# Fitting an antibody to a surface of mixed charge and hydrophobicity

How do you bind a surface where positive charges, negative charges and hydrophobic side chains sit close together? A charged group that suits one neighbor may repel the next, and covering a nonpolar patch can strip water from the polar atoms beside it. That is the problem posed by our target, a KTSC domain-containing protein from Actinomycetes.

Our binder is an antibody Fv. Every structure here is predicted, and every verdict on binding is computed from those models rather than measured.

Here is the target: MEMIPMRHSKALEEMGYDLEDRTLRVRFRSGGLYDYLDVAPEIVEGLLGSAHPWTEWGRRVLEHDVRRLG

And here is the starting design: VH: EVQLVQSGAEVKKPGASVKVSCKASGYTFTDYFMHWVRQAPGQGLEWIGYIRAKFGEITYRRKFQGRVTMTADTSTSTVYMELSSLRSEDTAVYYCARSPPGQRSFNIFDYWGQGTLVTVSS VL: DVQVTQSPSSLSASVGDRVTITCRSSQSLDEGGGFDLLSWYLHKPGKAPQLLIYEVSNRASGVPDRFSGSGSGTDFTLTISSLQPEDFATYYCQQLYEFTVTFGQGTKVEIK

Computed backbone of the complex, before any changes:
């Protein structure tokens, strides 16, 4: 999964998305790495297009089931 | 209909180990997080860690690292918590508690087991 | 690890009193990758703890409306608007940060 730097986010260091699996991978600046499952592409588009990605979309992402990677 | 039923009280000597079970029913066992929490006499609630059978996820609070082992048996919908090298300060009531899938609900302990008293005395 | 401190440690009150319990986190829960993911529990001797409030202000199923929660950042409050005989118990706030859960030390509410 290719990861994109989230340069303007205070919370997010980088993120990636696998459309086929609908899996959003997020690395937080705190160091945590997580997969959020069954995430609609519209949420990912929202994260990429927002000046404040986690503030605007984070609560929606957190509603999804999650797998801890590290 | 959700139930968490724990094994019975235990009396142990210092240096021994104890293994407490928590049998779940009434929900999809593998999807939910299972937490262990204890309360020593005169003390508050203390979170020990969690296990999730889905993805094989386990995390222990640092204080318990190296002494606690959690396992799950999906065929019986049962979680086990083993605490080794017991000390008198490990005397407590031990609870299992579940939480729904998702990070936002990880700390919503909506159903609890009845508790298991573990007594460590010489 | 985030530290969570409750105040007061104990209080005495009469039936009908308004009771306020505060919970302070050493780190803001809505900062960085977190949100206000704070819960409140009731615990009576010989019984399992019971969820009262989740995500600051949401009442769990079956919890009477005399219980309410509020707060943000580092400061959170549980209020019991009119104390009932069944409300004499120890109350715990409980914080989530990532996958680590921390309970406050508890507040014992006693009959006066």
């Amino acid at each position: 999964m290719e990861m994109i730097p989230m340069r303007h986010s205070k919370a997010l260091e980088e993120m990636g998305y696998d459309l086929e699996d609908r899996t959003l991978r997020v690395r937080f600046r705190s160091g945590g790495l997580y997969d959020y499952l069954d995430v609609a592409p519209e949420i990912v588009e929202g994260l990429l297009g927002s000046a404040h990605p986690w503030t605007e979309w984070g609560r929606r992402v957190l509603e999804h089931d999650v797998r801890r990677l590290g | 209909e959700v139930q968490l039923v724990q094994s019975g009280a235990e009396v142990k000597k210092p240096g021994a180990s104890v293994k407490v079970s928590c049998k779940a029913s009434g929900y999809t066992f593998t999807d939910y997080f299972m937490h262990w929490v204890r309360q020593a006499p005169g003390q508050g609630l203390e979170w020990i860690g969690y296990i999730r059978a889905k993805f094989g996820e386990i995390t222990y609070r640092r204080k318990f690292q190296g002494r606690v082992t959690m396992t799950a048996d999906t065929s019986t919908s049962t979680v086990y918590m083993e605490l080794s090298s017991l000390r008198s300060e490990d005397t407590a009531v031990y609870y299992c508690a579940r939480s729904p899938p998702g990070q936002r609900s990880f700390n919503i302990f909506d159903y609890w087991g009845q508790g298991t008293l573990v007594t460590v005395s010489s | 690890d985030v530290q969570v401190t409750q105040s007061p440690s104990s209080l005495s009150a009469s039936v009908g009193d308004r009771v306020t319990i505060t919970c302070r986190s050493s780190q803001s829960l809505d900062e960085g990758g977190g949100f206000d993911l704070l819960s409140w529990y009731l615990h009576k001797p010989g019984k399992a703890p019971q969820l009262l409030i989740y995500e600051v202000s949401n009442r769990a199923s079956g919890v009477p409306d005399r219980f309410s929660g509020s707060g943000s950042g580092t400061d959170f409050t549980l209020t019991i608007s009119s104390l009932q005989p069944e409300d004499f118990a120890t109350y715990y706030c409980q914080q989530l940060y990532e996958f680590t859960v921390t309970f406050g030390q508890g507040t014992k509410v006693e009959i006066k």

Binder residues carry HC for the heavy chain or LC for the light chain, and residues without a prefix belong to the target. Numbering runs sequentially along each chain and follows no antibody scheme.

At the start, CDR-H2 lies along the target stretch from Asp65 to Arg68. CDR-H3 meets the helical residues Arg59, Leu62 and Glu63, while the light chain reaches Trp54 and Tyr34. Each mutant is made from the best design so far and compared with it.

## Where the heavy-chain loops meet strand and helix

We begin with HC Glu57→Gln, in CDR-H2, where the glutamate hydrogen-bonds to the backbone of Arg68. The mutant comes out behind in the prediction, so the glutamate stays. Glutamine only grazes Val66, Arg67 and Arg68, and some contacts farther away also go, including that of LC Phe35 with Trp54. A neutral amide is probably a poorer partner for this backbone than a carboxylate.

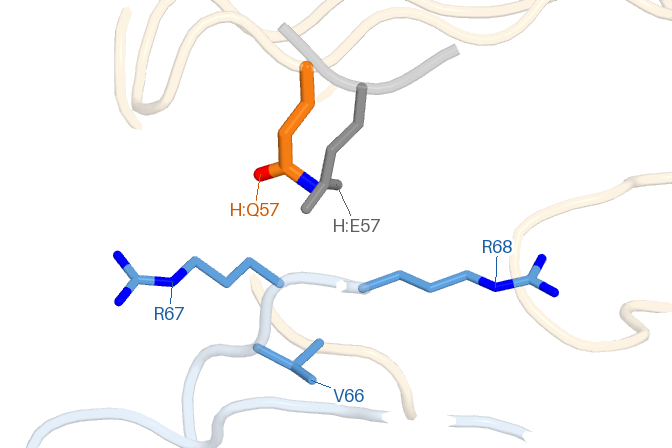
HC Glu57→Gln beside Val66, Arg67 and Arg68, with the old side chain gray, the new one orange and target residues blue. The close-ups each come from a single predicted structure, whose polar contacts are dashed; the text follows the consensus of the predictions, so the two can differ.

In CDR-H3, HC Gln103→Ile replaces a residue that hydrogen-bonds to Tyr36 and rests against Leu62. This edit is predicted to diminish binding, and it is dropped. The model cannot place the mutant with confidence, so we have no reliable contacts to explain the result.

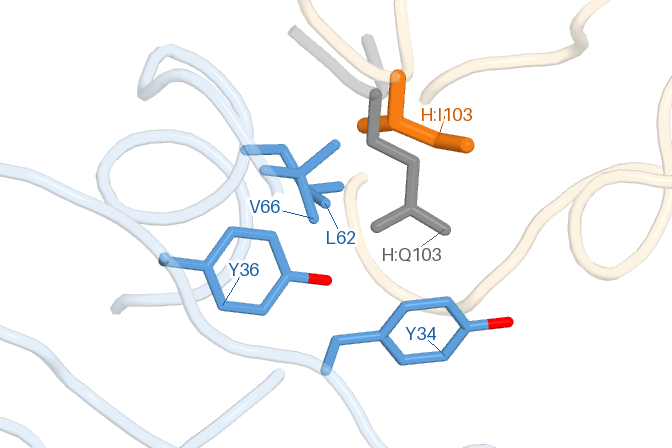
HC Gln103→Ile with target Tyr34, Tyr36, Leu62 and Val66.

Next door is HC Arg104→Leu. The arginine forms a salt bridge with Glu63, lies against Leu62 and Glu63, and hydrogen-bonds to the target backbone at Arg59 and Leu62. Its charge also sits close to that of Arg59.

Leucine comes out ahead in the prediction, and this becomes the best design so far. It simply nestles against Arg59 and Leu62. The arginine's polar contacts are gone, as are light-chain contacts with Trp54 and Tyr34. My reading is that relief from like-charge repulsion outweighs those losses.

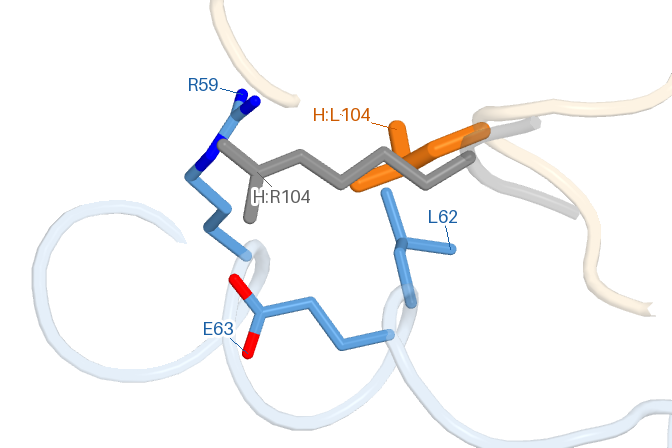
HC Arg104→Leu facing target Arg59, Leu62 and Glu63.

Back in CDR-H2, consider HC Lys54→Tyr, where the lysine makes a salt bridge with Asp65. The prediction puts this mutant far behind, and we keep the lysine. Tyrosine finds no lasting contact with the target, so apparently nothing makes up for the missing charge pair.

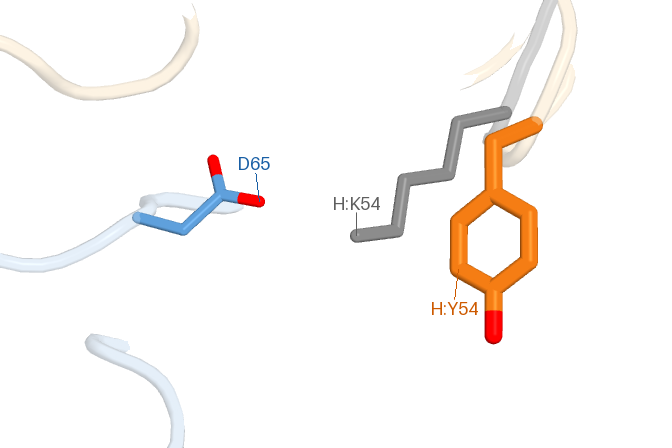
HC Lys54→Tyr with target Asp65.

HC Lys54→Val puts a small, branched side chain in place of the same partner of Asp65. It is predicted to diminish binding sharply and is discarded. Valine has no stable hold on the target either. When such different shapes fare alike, the likely cause is what they both lack, a positive charge that reaches the aspartate.

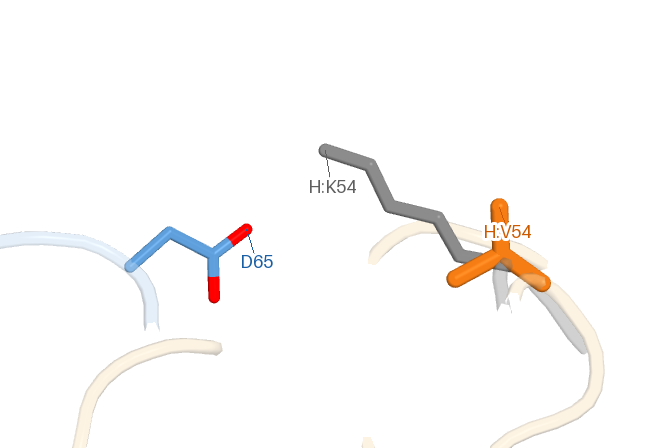
HC Lys54→Val with target Asp65.

Now take HC Leu104→Tyr, where the leucine leans on Arg59 and Leu62. Predicted binding diminishes, so leucine remains. Yet tyrosine covers the same residues, hydrogen-bonds to Arg59 and makes a backbone hydrogen bond with Leu62, while HC Gln103 picks up Val66. These contacts do not explain the decline, though the large ring may be costly to accommodate.

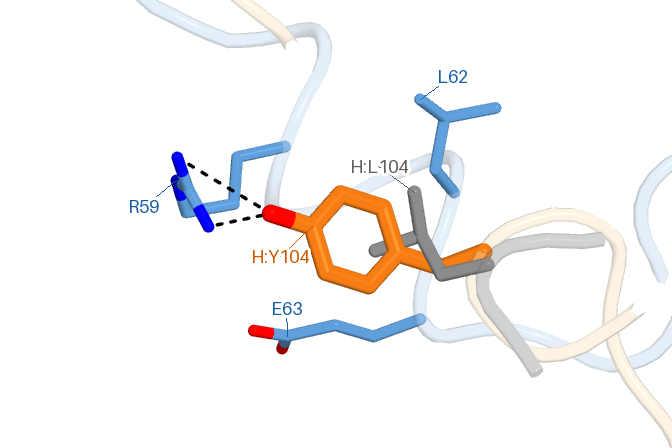
HC Leu104→Tyr beside target Arg59, Leu62 and Glu63.

HC Phe55→Asp changes the CDR-H2 residue that lies against Leu37 and Arg67. This mutant falls far behind in the prediction and goes no further. Aspartate makes no consistent contact, the salt bridges from HC Arg52 and HC Lys54 to Asp65 break, and LC Phe99 leaves Arg68. The light chain gains contacts with Phe28, Tyr34 and Trp54, which suggests that the binder shifts once the ring is gone.

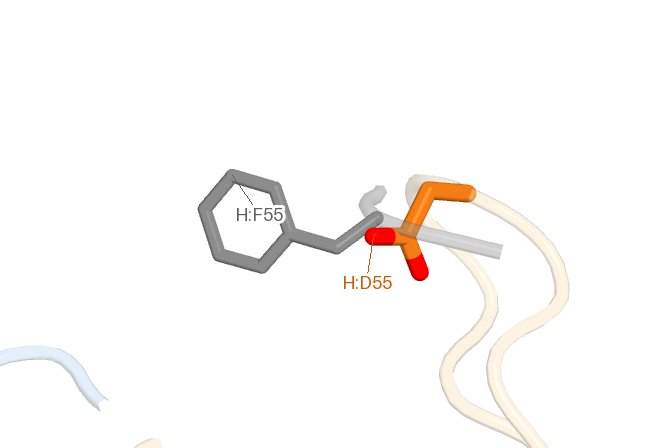
HC Phe55→Asp, with the old binder overlaid on the new pose and no target residue near enough to draw.

In the same loop we have HC Arg52→Asn. The arginine pairs with the charge of Asp65 and hydrogen-bonds to the backbone of Val66. Binding is predicted to diminish greatly, and arginine is retained. Asparagine does not settle on the target, although HC Glu57 now touches Arg67. Being short and neutral, it presumably cannot stand in as a partner for Asp65.

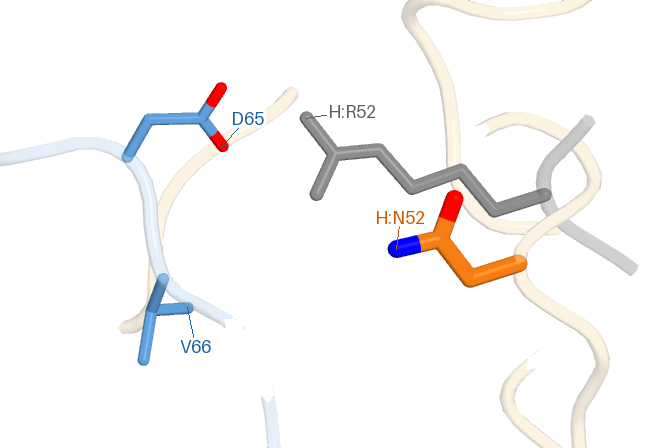
HC Arg52→Asn with target Asp65 and Val66.

HC Leu104→Gly removes the side chain that sits against Arg59 and Leu62. The prediction is essentially level, so leucine keeps its place. Glycine makes a backbone hydrogen bond with Leu62, and LC Phe35 regains Trp54. If having no side chain does about as well, leucine's earlier advantage probably owes more to the departure of arginine than to its own packing.

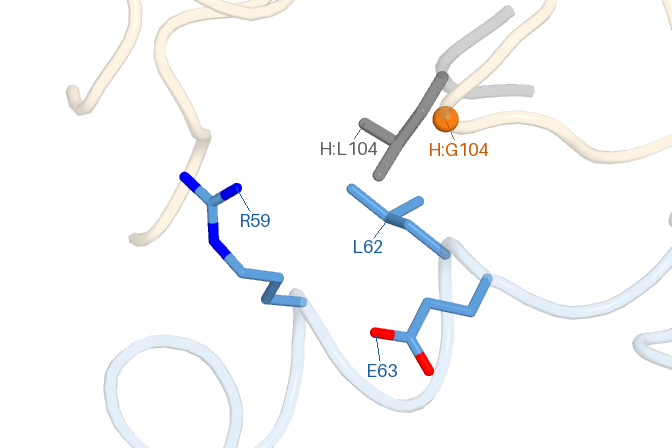
HC Leu104→Gly opposite target Arg59, Leu62 and Glu63.

## Along the target from Asp65 to Arg68

HC Phe33→Tyr takes us to CDR-H1, where the phenylalanine has no persistent contact with the target. The edit is predicted to boost binding, and we carry it forward. Tyrosine just brushes Asp65 and Val66, while HC Glu57 now lies against Arg68. The added hydroxyl may suit this polar edge or help settle the neighboring loop, but such light contact leaves the reason uncertain.

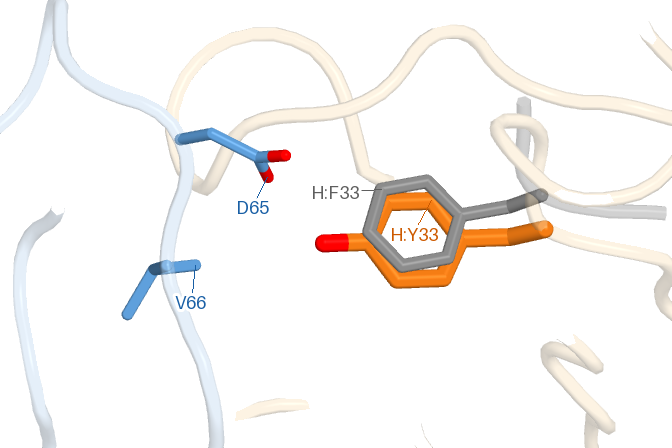
HC Phe33→Tyr near target Asp65 and Val66.

With HC Pro101→Gly, a rigid CDR-H3 residue that skims Asp65 becomes a flexible one. Predicted binding hardly moves, and proline stays. Glycine skims Asp65 too, and the backbone of HC Gly102 gains a hydrogen bond to it. Meanwhile HC Arg52 loses its bond to Val66, and the light chain lets go of Ser30 and Gly58. The gains and losses may simply cancel.

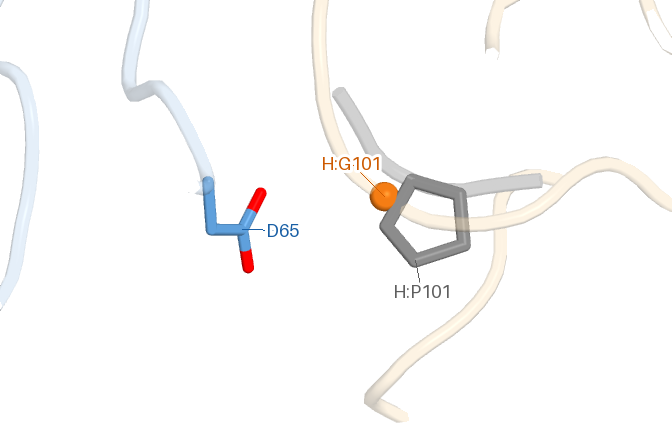
HC Pro101→Gly with target Asp65.

HC Phe55→Leu exchanges the ring on Leu37 and Arg67 for an aliphatic side chain. In the prediction it lands far behind, so phenylalanine stays. Leucine keeps no regular contact, and hydrogen bonds vanish from HC Arg52 to Val66 and from HC Tyr50 and HC Glu57 to Arg68. A new salt bridge between LC Glu98 and Arg68 does not compensate. Taken with the aspartate mutant, this suggests that the position needs the ring's reach and flat face, beyond hydrophobicity alone.

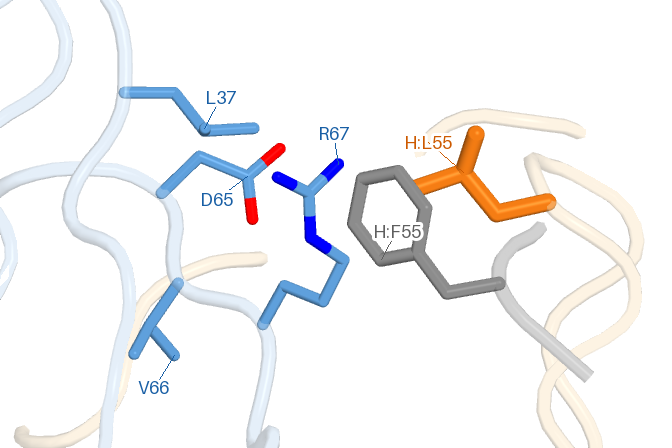
HC Phe55→Leu with target Leu37, Asp65, Val66 and Arg67.

Also in CDR-H2, HC Tyr50→Phe takes the hydroxyl from a residue that by now hydrogen-bonds to Arg68. The mutant comes out behind in the prediction and is set aside. The bare ring makes no sustained contact, and HC Glu57 and HC Thr59 lose their hold on Arg68 as well. The hydroxyl seems to help organize a polar network around that arginine.

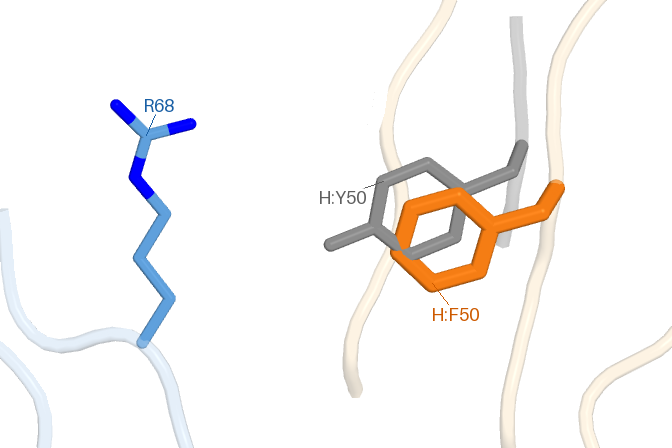
HC Tyr50→Phe with target Arg68.

## The helical face around Leu62

HC Gln103→Tyr brings us back to the glutamine that hydrogen-bonds to Tyr36 and touches Leu62. Here the prediction shows a boost in binding, and tyrosine joins the best design so far. It rests on Leu62 without the bond to Tyr36, and LC Phe35 loses contact with Gly58.

That hydrogen bond therefore looks dispensable. Isoleucine falls behind at this position, however, so perhaps a flat ring covers Leu62 in a way that a side chain branched near the backbone cannot.

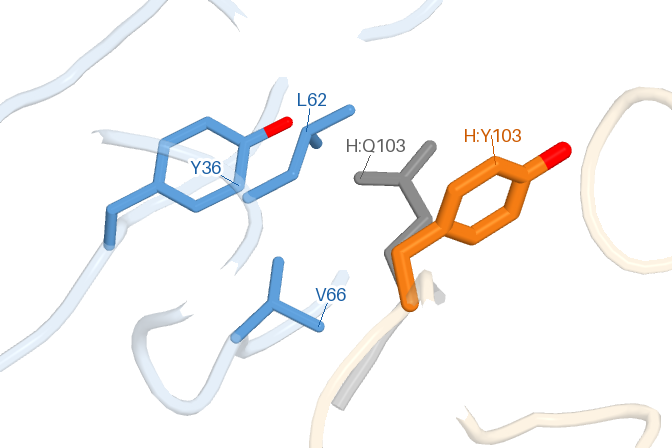
HC Gln103→Tyr among target Tyr36, Leu62 and Val66.

## Across the interface, from Asp65 to Trp54

HC Arg52→Lys changes the residue that forms a salt bridge with Asp65 and bonds to the Val66 backbone. The two designs are about even in the prediction, and arginine stays. Lysine keeps the salt bridge but gives up the backbone bond. HC Phe55 and HC Pro101 close in on Asp65, and HC Tyr103 gains a backbone hydrogen bond with Leu62. Set beside asparagine, this points to positive charge as the main requirement.

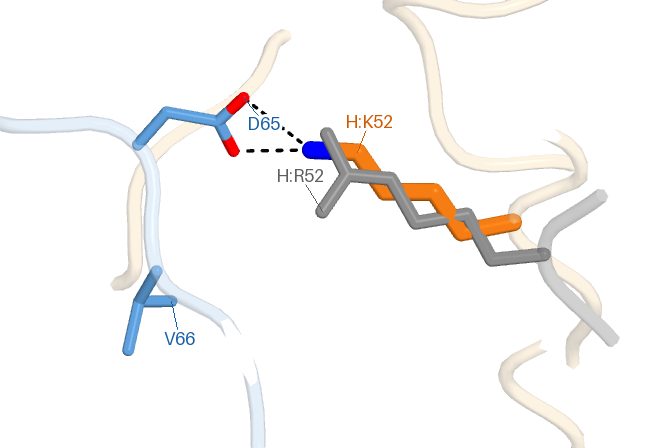
HC Arg52→Lys with target Asp65 and Val66.

Over in CDR-L1, LC Gly33→Leu adds a side chain where glycine now makes only glancing contact with Trp54 and Thr55. There is no appreciable change in predicted binding, and the edit is not kept. Leucine fits against Trp54 and Leu62, but LC Phe35 comes off Leu62. It looks as though one hydrophobic contact is traded for another.

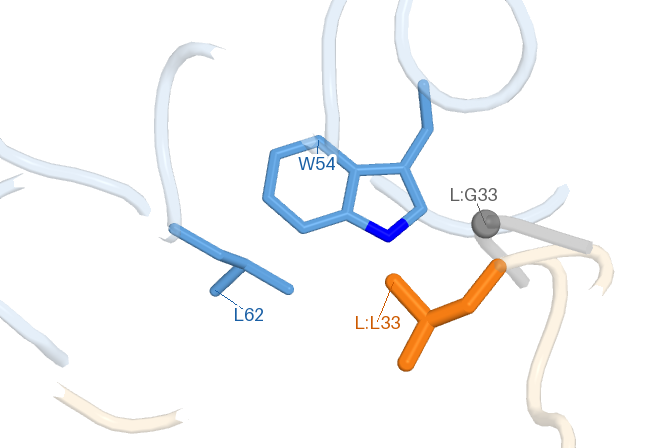
LC Gly33→Leu beside target Trp54 and Leu62.

HC Leu104→Arg restores the starting residue where leucine now lies against Arg59, Leu62 and Glu63. The mutant comes out far behind in the prediction, so leucine stays. Arginine recovers its salt bridge with Glu63 but again brings its charge close to Arg59. LC Glu55 loses its own salt bridge with Arg59, and HC Glu57 no longer rests against Arg68, although the LC Glu31 backbone gains a bond to Trp54. Once more, the likeliest problem is a positive charge next to Arg59.

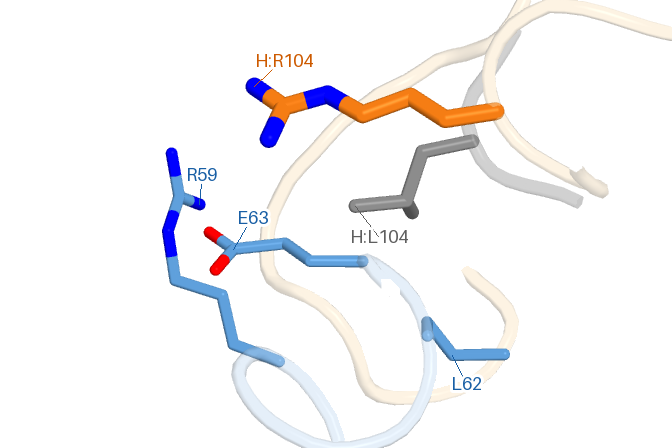
HC Leu104→Arg facing target Arg59, Leu62 and Glu63.

## The interface as a whole

The best design overall carries HC Phe33→Tyr + HC Gln103→Tyr + HC Arg104→Leu. It comes out far ahead of the starting design in the prediction, and its interface is modelled with confidence.

Here is its sequence: VH: EVQLVQSGAEVKKPGASVKVSCKASGYTFTDYYMHWVRQAPGQGLEWIGYIRAKFGEITYRRKFQGRVTMTADTSTSTVYMELSSLRSEDTAVYYCARSPPGYLSFNIFDYWGQGTLVTVSS VL: DVQVTQSPSSLSASVGDRVTITCRSSQSLDEGGGFDLLSWYLHKPGKAPQLLIYEVSNRASGVPDRFSGSGSGTDFTLTISSLQPEDFATYYCQQLYEFTVTFGQGTKVEIK

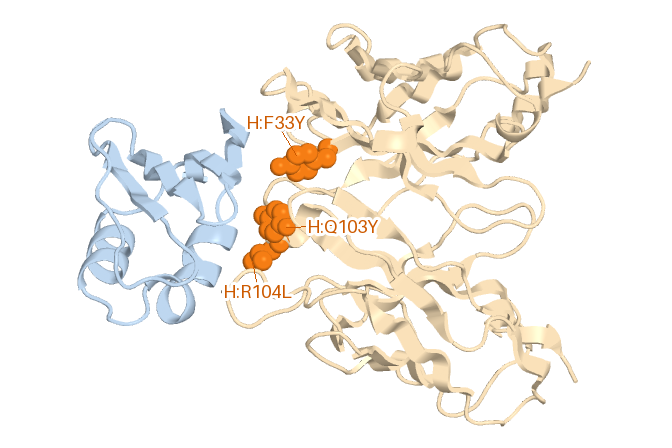
The whole final complex, with the target pale blue, the binder pale orange and the side chains that differ from the start as orange spheres.

So what does this target want? Along Asp65 to Arg68, the predictions favor specific chemistry from CDR-H2. Asp65 calls for positive charges, with arginine or lysine at HC 52 and lysine at HC 54. Leu37 and Arg67 call for the aromatic ring of HC Phe55. Arg68 is best served by the hydroxyl of HC Tyr50 and the carboxylate of HC Glu57, with HC Thr59 alongside. At the edge of this stretch, tyrosine is favored over phenylalanine at HC 33.

On the helical face, the predictions favor tyrosine at HC 103 against Leu62, and an uncharged residue of modest size at HC 104, where leucine and glycine do about equally well. The light chain completes the modelled interface, with LC Phe35 on Arg59 and Leu62, LC Glu55 paired with Arg59, LC Glu98 bonded to Ser30, and LC Phe99 on Tyr34, Val66 and Arg68, although no mutant tests those positions.

The predictions argue against neutralizing the partners of Asp65, removing the ring at HC 55, thinning the polar network around Arg68, or using isoleucine at HC 103 or tyrosine at HC 104. They also disfavor arginine at HC 104, even with a salt bridge to Glu63 on offer, most likely because Arg59 sits so close.